Nanobody mutations against a clostridial MAG6450 family protein

The target is a MAG6450 family protein from Clostridia, or possibly one domain of it. The site is largely helical, with adjoining loops, and mixes charged and nonpolar side chains. All structures are computed, and each mutation's effect is inferred from the predicted interface rather than measured.

Target: MSKRKLKKPSPREGKIPKKALELRQSSYEEDGRPTFSFLHASDNDCLLCEWQKDELQQLVATFKKMEVLTWKEIWQHPGLDLHPVEPSKPLPPGVSPDVTVYSINVDEKKRIYGYRAGNVFRLLWFDRNHEVCPYHKVKRKRA

Starting nanobody: DVQLVESGGGLVQPGGSLRLSCAASESSISSDAMAWYRQGPGEQRELVAVISSEGGTWYADSVKGRFTISRDNAKNMVYLLMSNLRPEDTAVYYCNRISGGPWGQGTQVTVSS

In silico complex, binder last:
């Protein structure tokens, strides 16, 4: 299948040079370390300003931990539980509908969501109440 | 399959220092993020410090400024230098890959109160 859907031409339809696609598949793309961008963070939902002082300290600690790890190491870190999700909220303005949104744990309940553009993790939502993803659609369990 | 042996623990007075060692065998750890964990009496195991394969380091707030993690990839070793120890640092200390795997026996650190 079979996505039945997209009518818009995709890169796979083939005027894109194969070497550009192959570079995106390089084994070294996961050796980089994240940086973070707030440009597309939602102005309306799951706002960072709703978080309490201790929750913000946890969030900053999580960002600092991620910034000292490579993407490969982040994928392997069970406490971060990086995985793709289908969010129940519309994407913020200016975000392509084709991005893959990822969930990252701050703790047992709090999540951040965003997508990758190379090594930049572009933040979308700061979810202190687990409201963004359909809970039943997210990989279930964490330790 | 990596095997990890922790050592260097002991009894120290508050304010004292210890250096823990983690010797890895059977597999190289040079490509892995490594971590120290600790488990105090009646507590869950907690992450204390992390060192990336590339040398970046992270510390839990409870130990920041007092503990230093380091590695020697040529010797397949990870270290934890603990300074200004407090009774709350009393625990069994373990090293492991951040991805998980078999735990060693750990090394006991006791800070007398």
């Amino acid at each position: 299948m079979s996505k039945r859907k997209l009518k818009k031409p995709s890169p796979r339809e083939g005027k894109i040079p194969k070497k550009a696609l192959e570079l995106r598949q390089s084994s070294y793309e996961e050796d980089g370390r994240p940086t973070f961008s707030f440009l597309h963070a939602s102005d309306n939902d799951c706002l960072l300003c709703e978080w309490q002082k201790d929750e913000l300290q946890q969030l900053v600690a999580t960002f600092k931990k991620m910034e000292v790890l490579t993407w490969k190491e982040i994928w392997q870190h069970p406490g971060l539980d990086l995985h793709p999700v289908e969010p129940s909220k519309p994407l913020p303005p200016g975000v392509s509908p084709d991005v893959t949104v990822y969930s990252i744990n701050v703790d047992e309940k709090k999540r951040i969501y965003g997508y990758r553009a190379g090594n930049v993790f572009r933040l979308l939502w700061f979810d202190r109440n687990h409201e963004v993803c359909p809970y039943h659609k997210v990989k279930r369990k964490r330790a | 399959d990596v095997q990890l042996v922790e050592s260097g623990g002991g009894l120290v007075q508050p304010g004292g220092s210890l250096r823990l060692s983690c010797a890895a065998s059977e597999s190289s750890i040079s490509s892995d993020a490594m971590a120290w964990y600790r488990q105090g009496p009646g507590e869950q195991r907690e992450l204390v410090a992390v060192i990336s394969s590339e040398g970046g380091t992270w510390y839990a707030d409870s130990v920041k400024g007092r503990f230093t993690i380091s590695r020697d990839n040529a010797k397949n070793m990870v270290y934890l230098l603990m300074s200004n120890l407090r009774p709350e640092d009393t625990a069994v200390y373990y090293c492991n890959r951040i991805s998980g795997g078999p735990w060693g026996q750990g090394t006991q650190v006791t800070v007398s109160s």

Numbering runs sequentially along each chain, without an antibody scheme. Initially, the binder's CDR1 and CDR2 loops meet target E73, CDR2 also covers target A61, K64 and K65, and CDR3 rests against target Q76 and H77. Every mutation is in the binder, and each mutant is compared with the parent, the best design so far.

True or false: S31D with I98L weakens predicted binding? False, it strengthens it, and both mutations carry forward. Binder position 31, in CDR1, makes no lasting contact either way. In CDR3, I98 touches target H77, whereas L98 also reaches target L69. Leucine's different branching may suit this nonpolar patch, though neither mutation is tested alone.

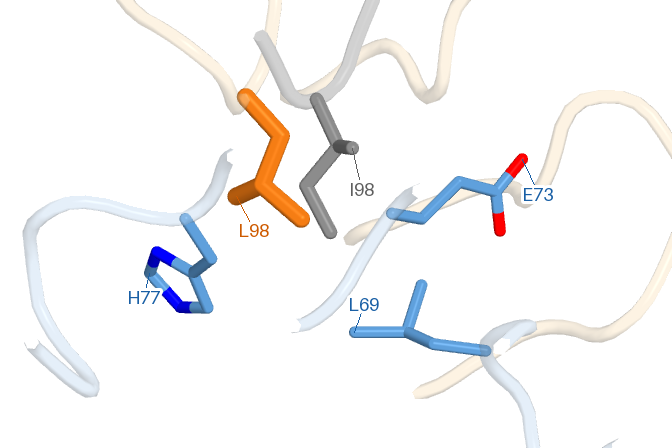
I98L beside target L69, E73 and H77, with the old side chain gray, the new one orange and target residues blue. Dashes in these pictures mark polar contacts in a single prediction; the text counts only contacts that most of the models share.

In which direction do A33V, S52R and S53E move predicted binding? Sharply downward. In the parent, A33 of CDR1 lies against target E73, while S52 and S53 of CDR2 hydrogen-bond to it. The mutant has no reliable placement, so its contacts are unknown. Larger side chains may crowd E73, and the added glutamate could repel it.

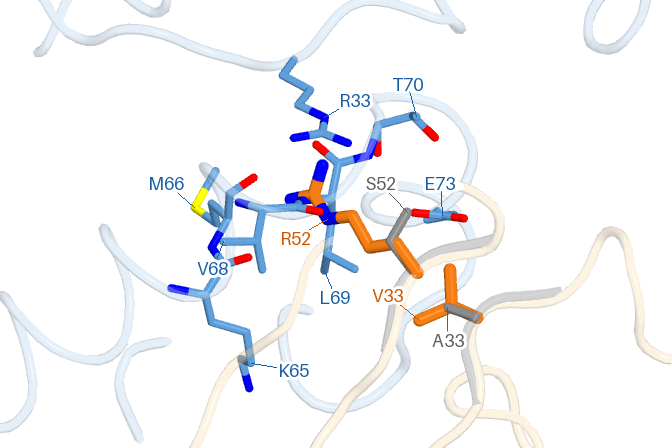
S52R and A33V overlaid on the parent's pose, near target L69, T70 and E73.

Is the A33G, S52V, G56A mutant predicted to bind more strongly? No, far more weakly, with no dependable pose. Glycine removes the methyl group touching target E73, and valine cannot replace serine's hydrogen bond. Binder G56, in CDR2, only grazes target R33 and V68.

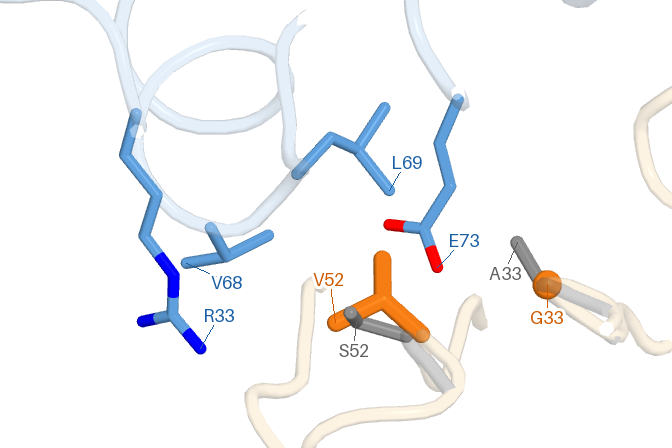
S52V and A33G on the parent's pose, near target V68, L69 and E73.

Would S52Y with G56A give a firmer predicted hold? No, a much looser one, and the placement becomes uncertain. Tyrosine keeps a hydroxyl, but probably holds it too far out to bond with target E73 as serine does. G56A could also contribute.

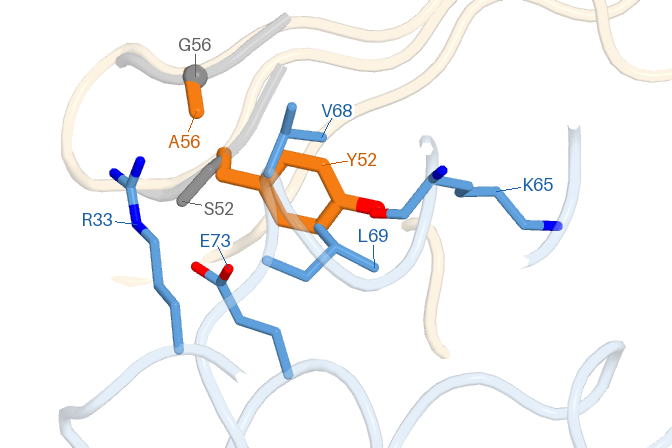
S52Y and G56A on the parent's pose, near target R33, V68 and E73.

After S53A and T57K, how well is the binder expected to bind? Probably much less well, and no clear pose emerges. Binder S53 bonds to target E73 through both backbone and side chain, and alanine lacks the hydroxyl. That loss is a plausible cause, since T57 in CDR2 merely brushes target V68, but lysine's effect cannot be separated.

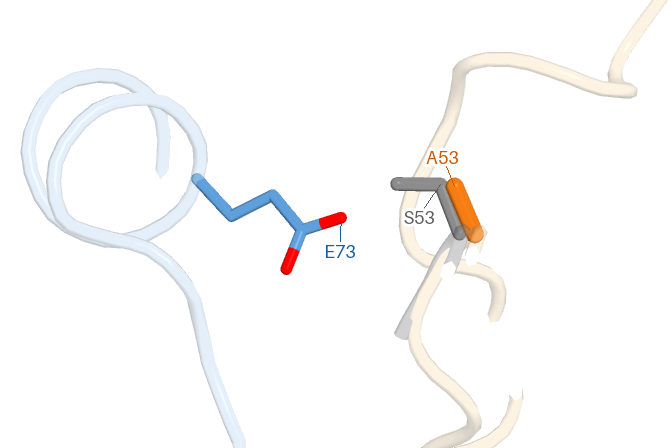
S53A on the parent's pose, beside target E73.

True or false: A33G, L98D and S99E together weaken predicted binding? True, severely, leaving the pose in doubt. Binder L98 lies against target L69 and H77, and S99 against target Q76. Two acids in CDR3 may be costly to bury there, while A33G trims the contact with target E73.

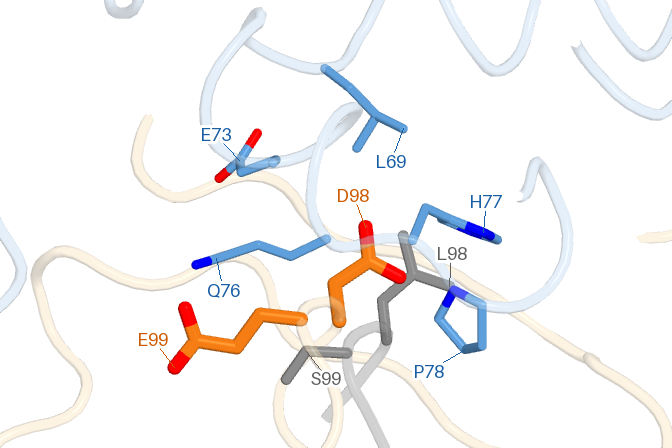
L98D and S99E near target L69, Q76 and H77.

Which way does predicted binding shift with A33D, S53T and G56S? Steeply downward, without a trustworthy pose. Aspartate brings negative charge to a position touching target E73, where repulsion is likely. Threonine preserves the hydroxyl at binder position 53, though its extra methyl may hinder the fit.

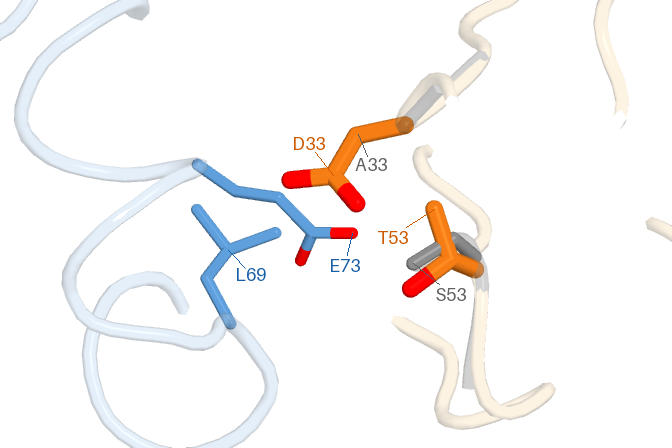
A33D and S53T on the parent's pose, near target L69 and E73.

Is the S52G, T57I, L98V mutant predicted to bind more strongly? No, it appears much weaker and has no settled position. Glycine gives up a hydrogen bond to target E73, and the shorter valine may fail to span target L69 and H77. The role of T57I at the periphery is unclear.

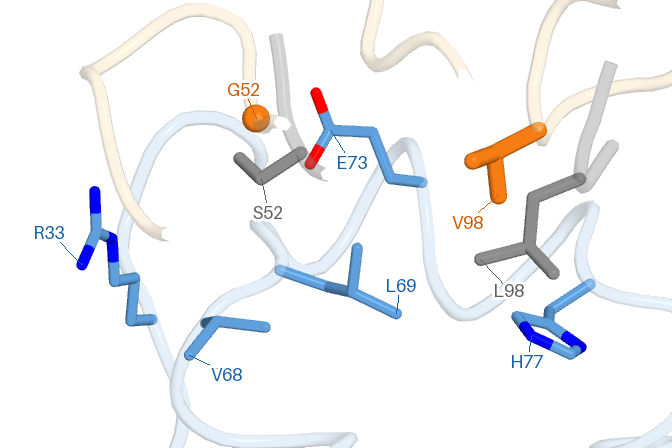
L98V and S52G near target L69, E73 and H77.

Would V50L, E54R and W58F, all in CDR2, tighten the predicted hold? Yes, and all three join the parent. V50 only skims target L69, whereas L50 rests against target K65. R54 keeps the contact E54 makes with target T70 and adds a salt bridge to target D31. F58 loses tryptophan's hydrogen bond to the target A61 backbone, but packs against that residue as well as target K64 and K65. Charge pairing and closer packing against lysine's hydrocarbon stem may both help, although no single mutation can take the credit.

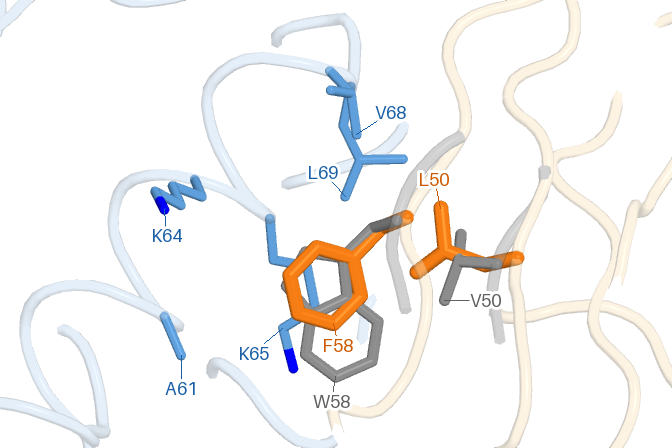
W58F and V50L near target A61, K64 and K65.

After S52T, R54H and L98Y, how good is predicted binding? Probably far poorer, with the placement unresolved. Histidine, shorter and mostly neutral, is unlikely to keep the salt bridge to target D31. Threonine adds a branch beside target E73, and tyrosine may be too bulky against target L69 and H77.

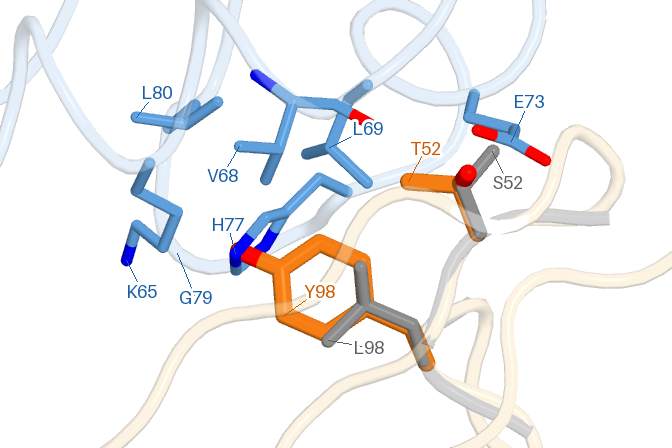
L98Y and S52T on the parent's pose, near target L69, E73 and H77.

True or false: L50F, S52D and F58Y weaken predicted binding? True, greatly, and no convincing pose remains. Aspartate replaces a hydrogen-bond donor to target E73 with a like charge. The other mutations enlarge two side chains that already touch target K65, possibly crowding it.

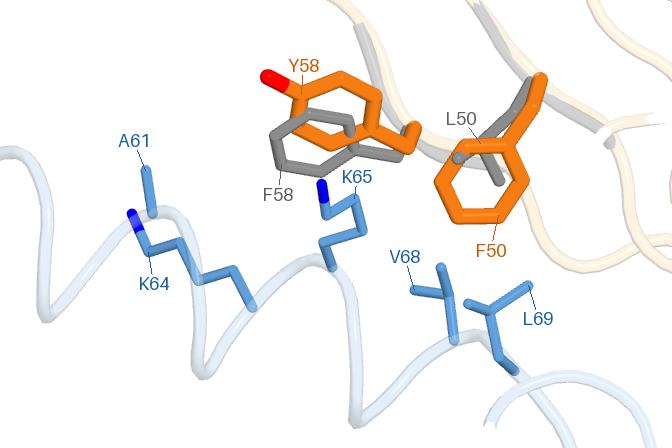
F58Y and L50F on the parent's pose, near target A61, K64 and K65.

In which direction do L50K and L98Y take predicted binding? Far downward, with an uncertain pose, even though the binder's residues contacting target E73 are unchanged. Lysine puts positive charge where leucine meets target K65, and tyrosine again replaces the leucine against target L69 and H77. Either could be responsible.

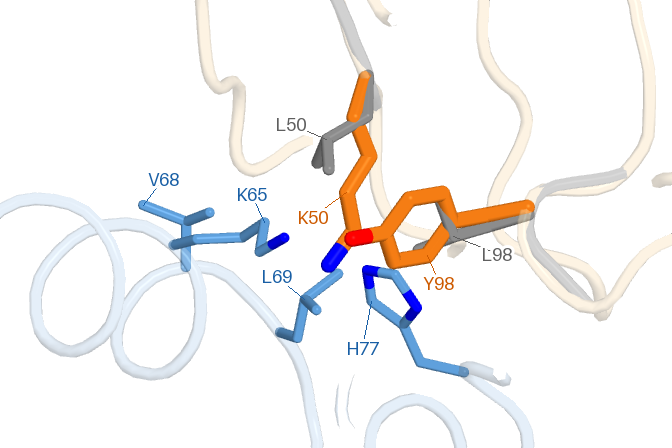
L98Y and L50K on the parent's pose, near target K65, L69 and H77.

Is the A33I, S52G, S53R mutant predicted to bind more strongly? No, much more weakly, and it cannot be placed reliably. Both hydroxyls bonding to target E73 disappear, and isoleucine adds bulk beside it. Arginine could in principle pair with glutamate, but may be too long here.

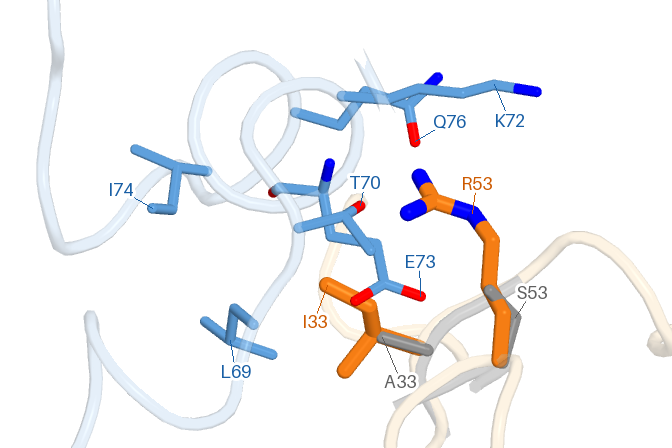
S53R and A33I on the parent's pose, near target T70, K72 and E73.

Would L50V, R54D and L98I make the predicted grip firmer? No, far less firm, with no dependable pose. Two mutations restore starting residues that made fewer close contacts, and aspartate cannot form the salt bridge to target D31. Yet the starting design holds a pose with V50, I98 and an acid at 54, so the contacts do not fully explain the drop.

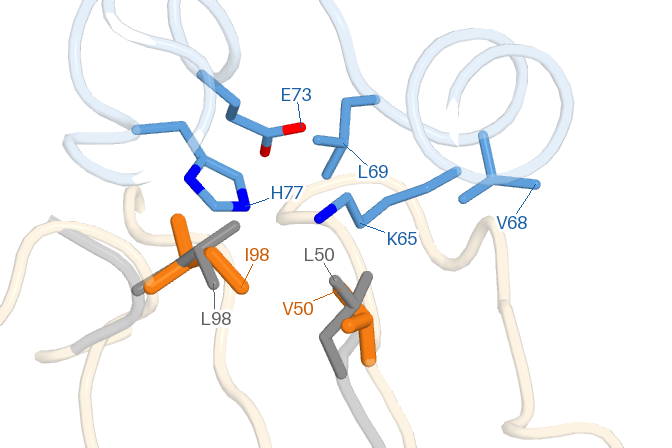
L98I and L50V near target K65, L69 and H77.

After A33V, S53K and S99E, how well should the modelled binder bind? Probably far less well, and its position is unclear. Lysine complements the charge of target E73, but may not reproduce serine's short-range bonding. Valine adds bulk nearby, and glutamate changes the small side chain against target Q76.

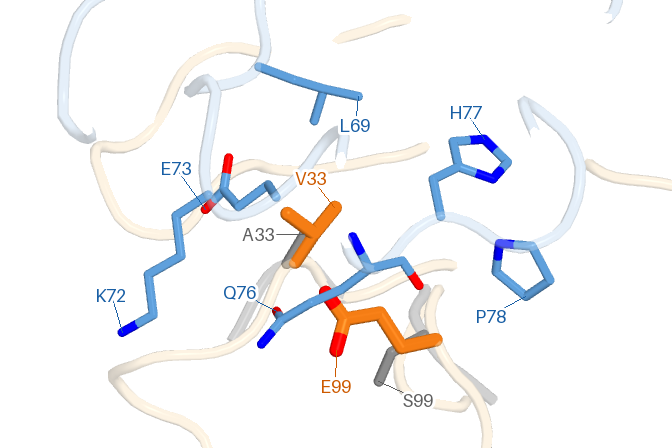
S99E and A33V on the parent's pose, near target E73, Q76 and H77.

True or false: S53R with G56W weakens predicted binding? True, by a wide margin, with no reliable placement. The serine hydroxyl that bonds to target E73 is lost, and tryptophan may not fit where glycine just brushes target V68.

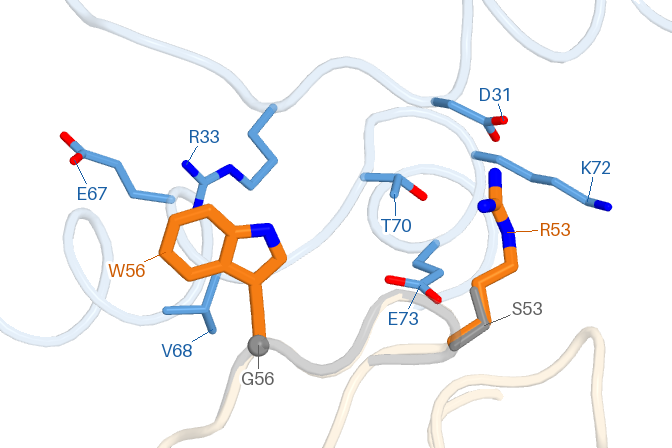
S53R and G56W on the parent's pose, near target V68, T70 and E73.

The best design carries S31D, V50L, E54R, W58F and I98L. It is predicted to bind far better than the starting nanobody, although its modelled interface is only moderately certain.

Final nanobody: DVQLVESGGGLVQPGGSLRLSCAASESSISDDAMAWYRQGPGEQRELVALISSRGGTFYADSVKGRFTISRDNAKNMVYLLMSNLRPEDTAVYYCNRLSGGPWGQGTQVTVSS

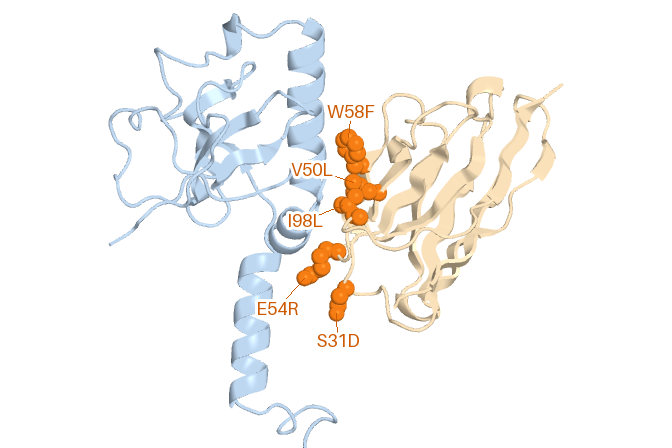
The final complex, with the target pale blue, the binder pale orange and side chains that differ from the start as orange spheres.

The predictions favor small binder residues around target E73: alanine at 33 and hydrogen-bonding serines at 52 and 53. Every mutant altering any of these fares much worse, though always with multiple mutations. Around that core, they favor arginine at 54 for target D31 and T70, leucine at 50 and phenylalanine at 58 along the helix bearing target K65, leucine at 98 against target L69 and H77, and serine at 99 beside target Q76. They suggest avoiding bulk or charge next to target E73, positive charge at binder position 50, and acids or large rings at the CDR3 contacts.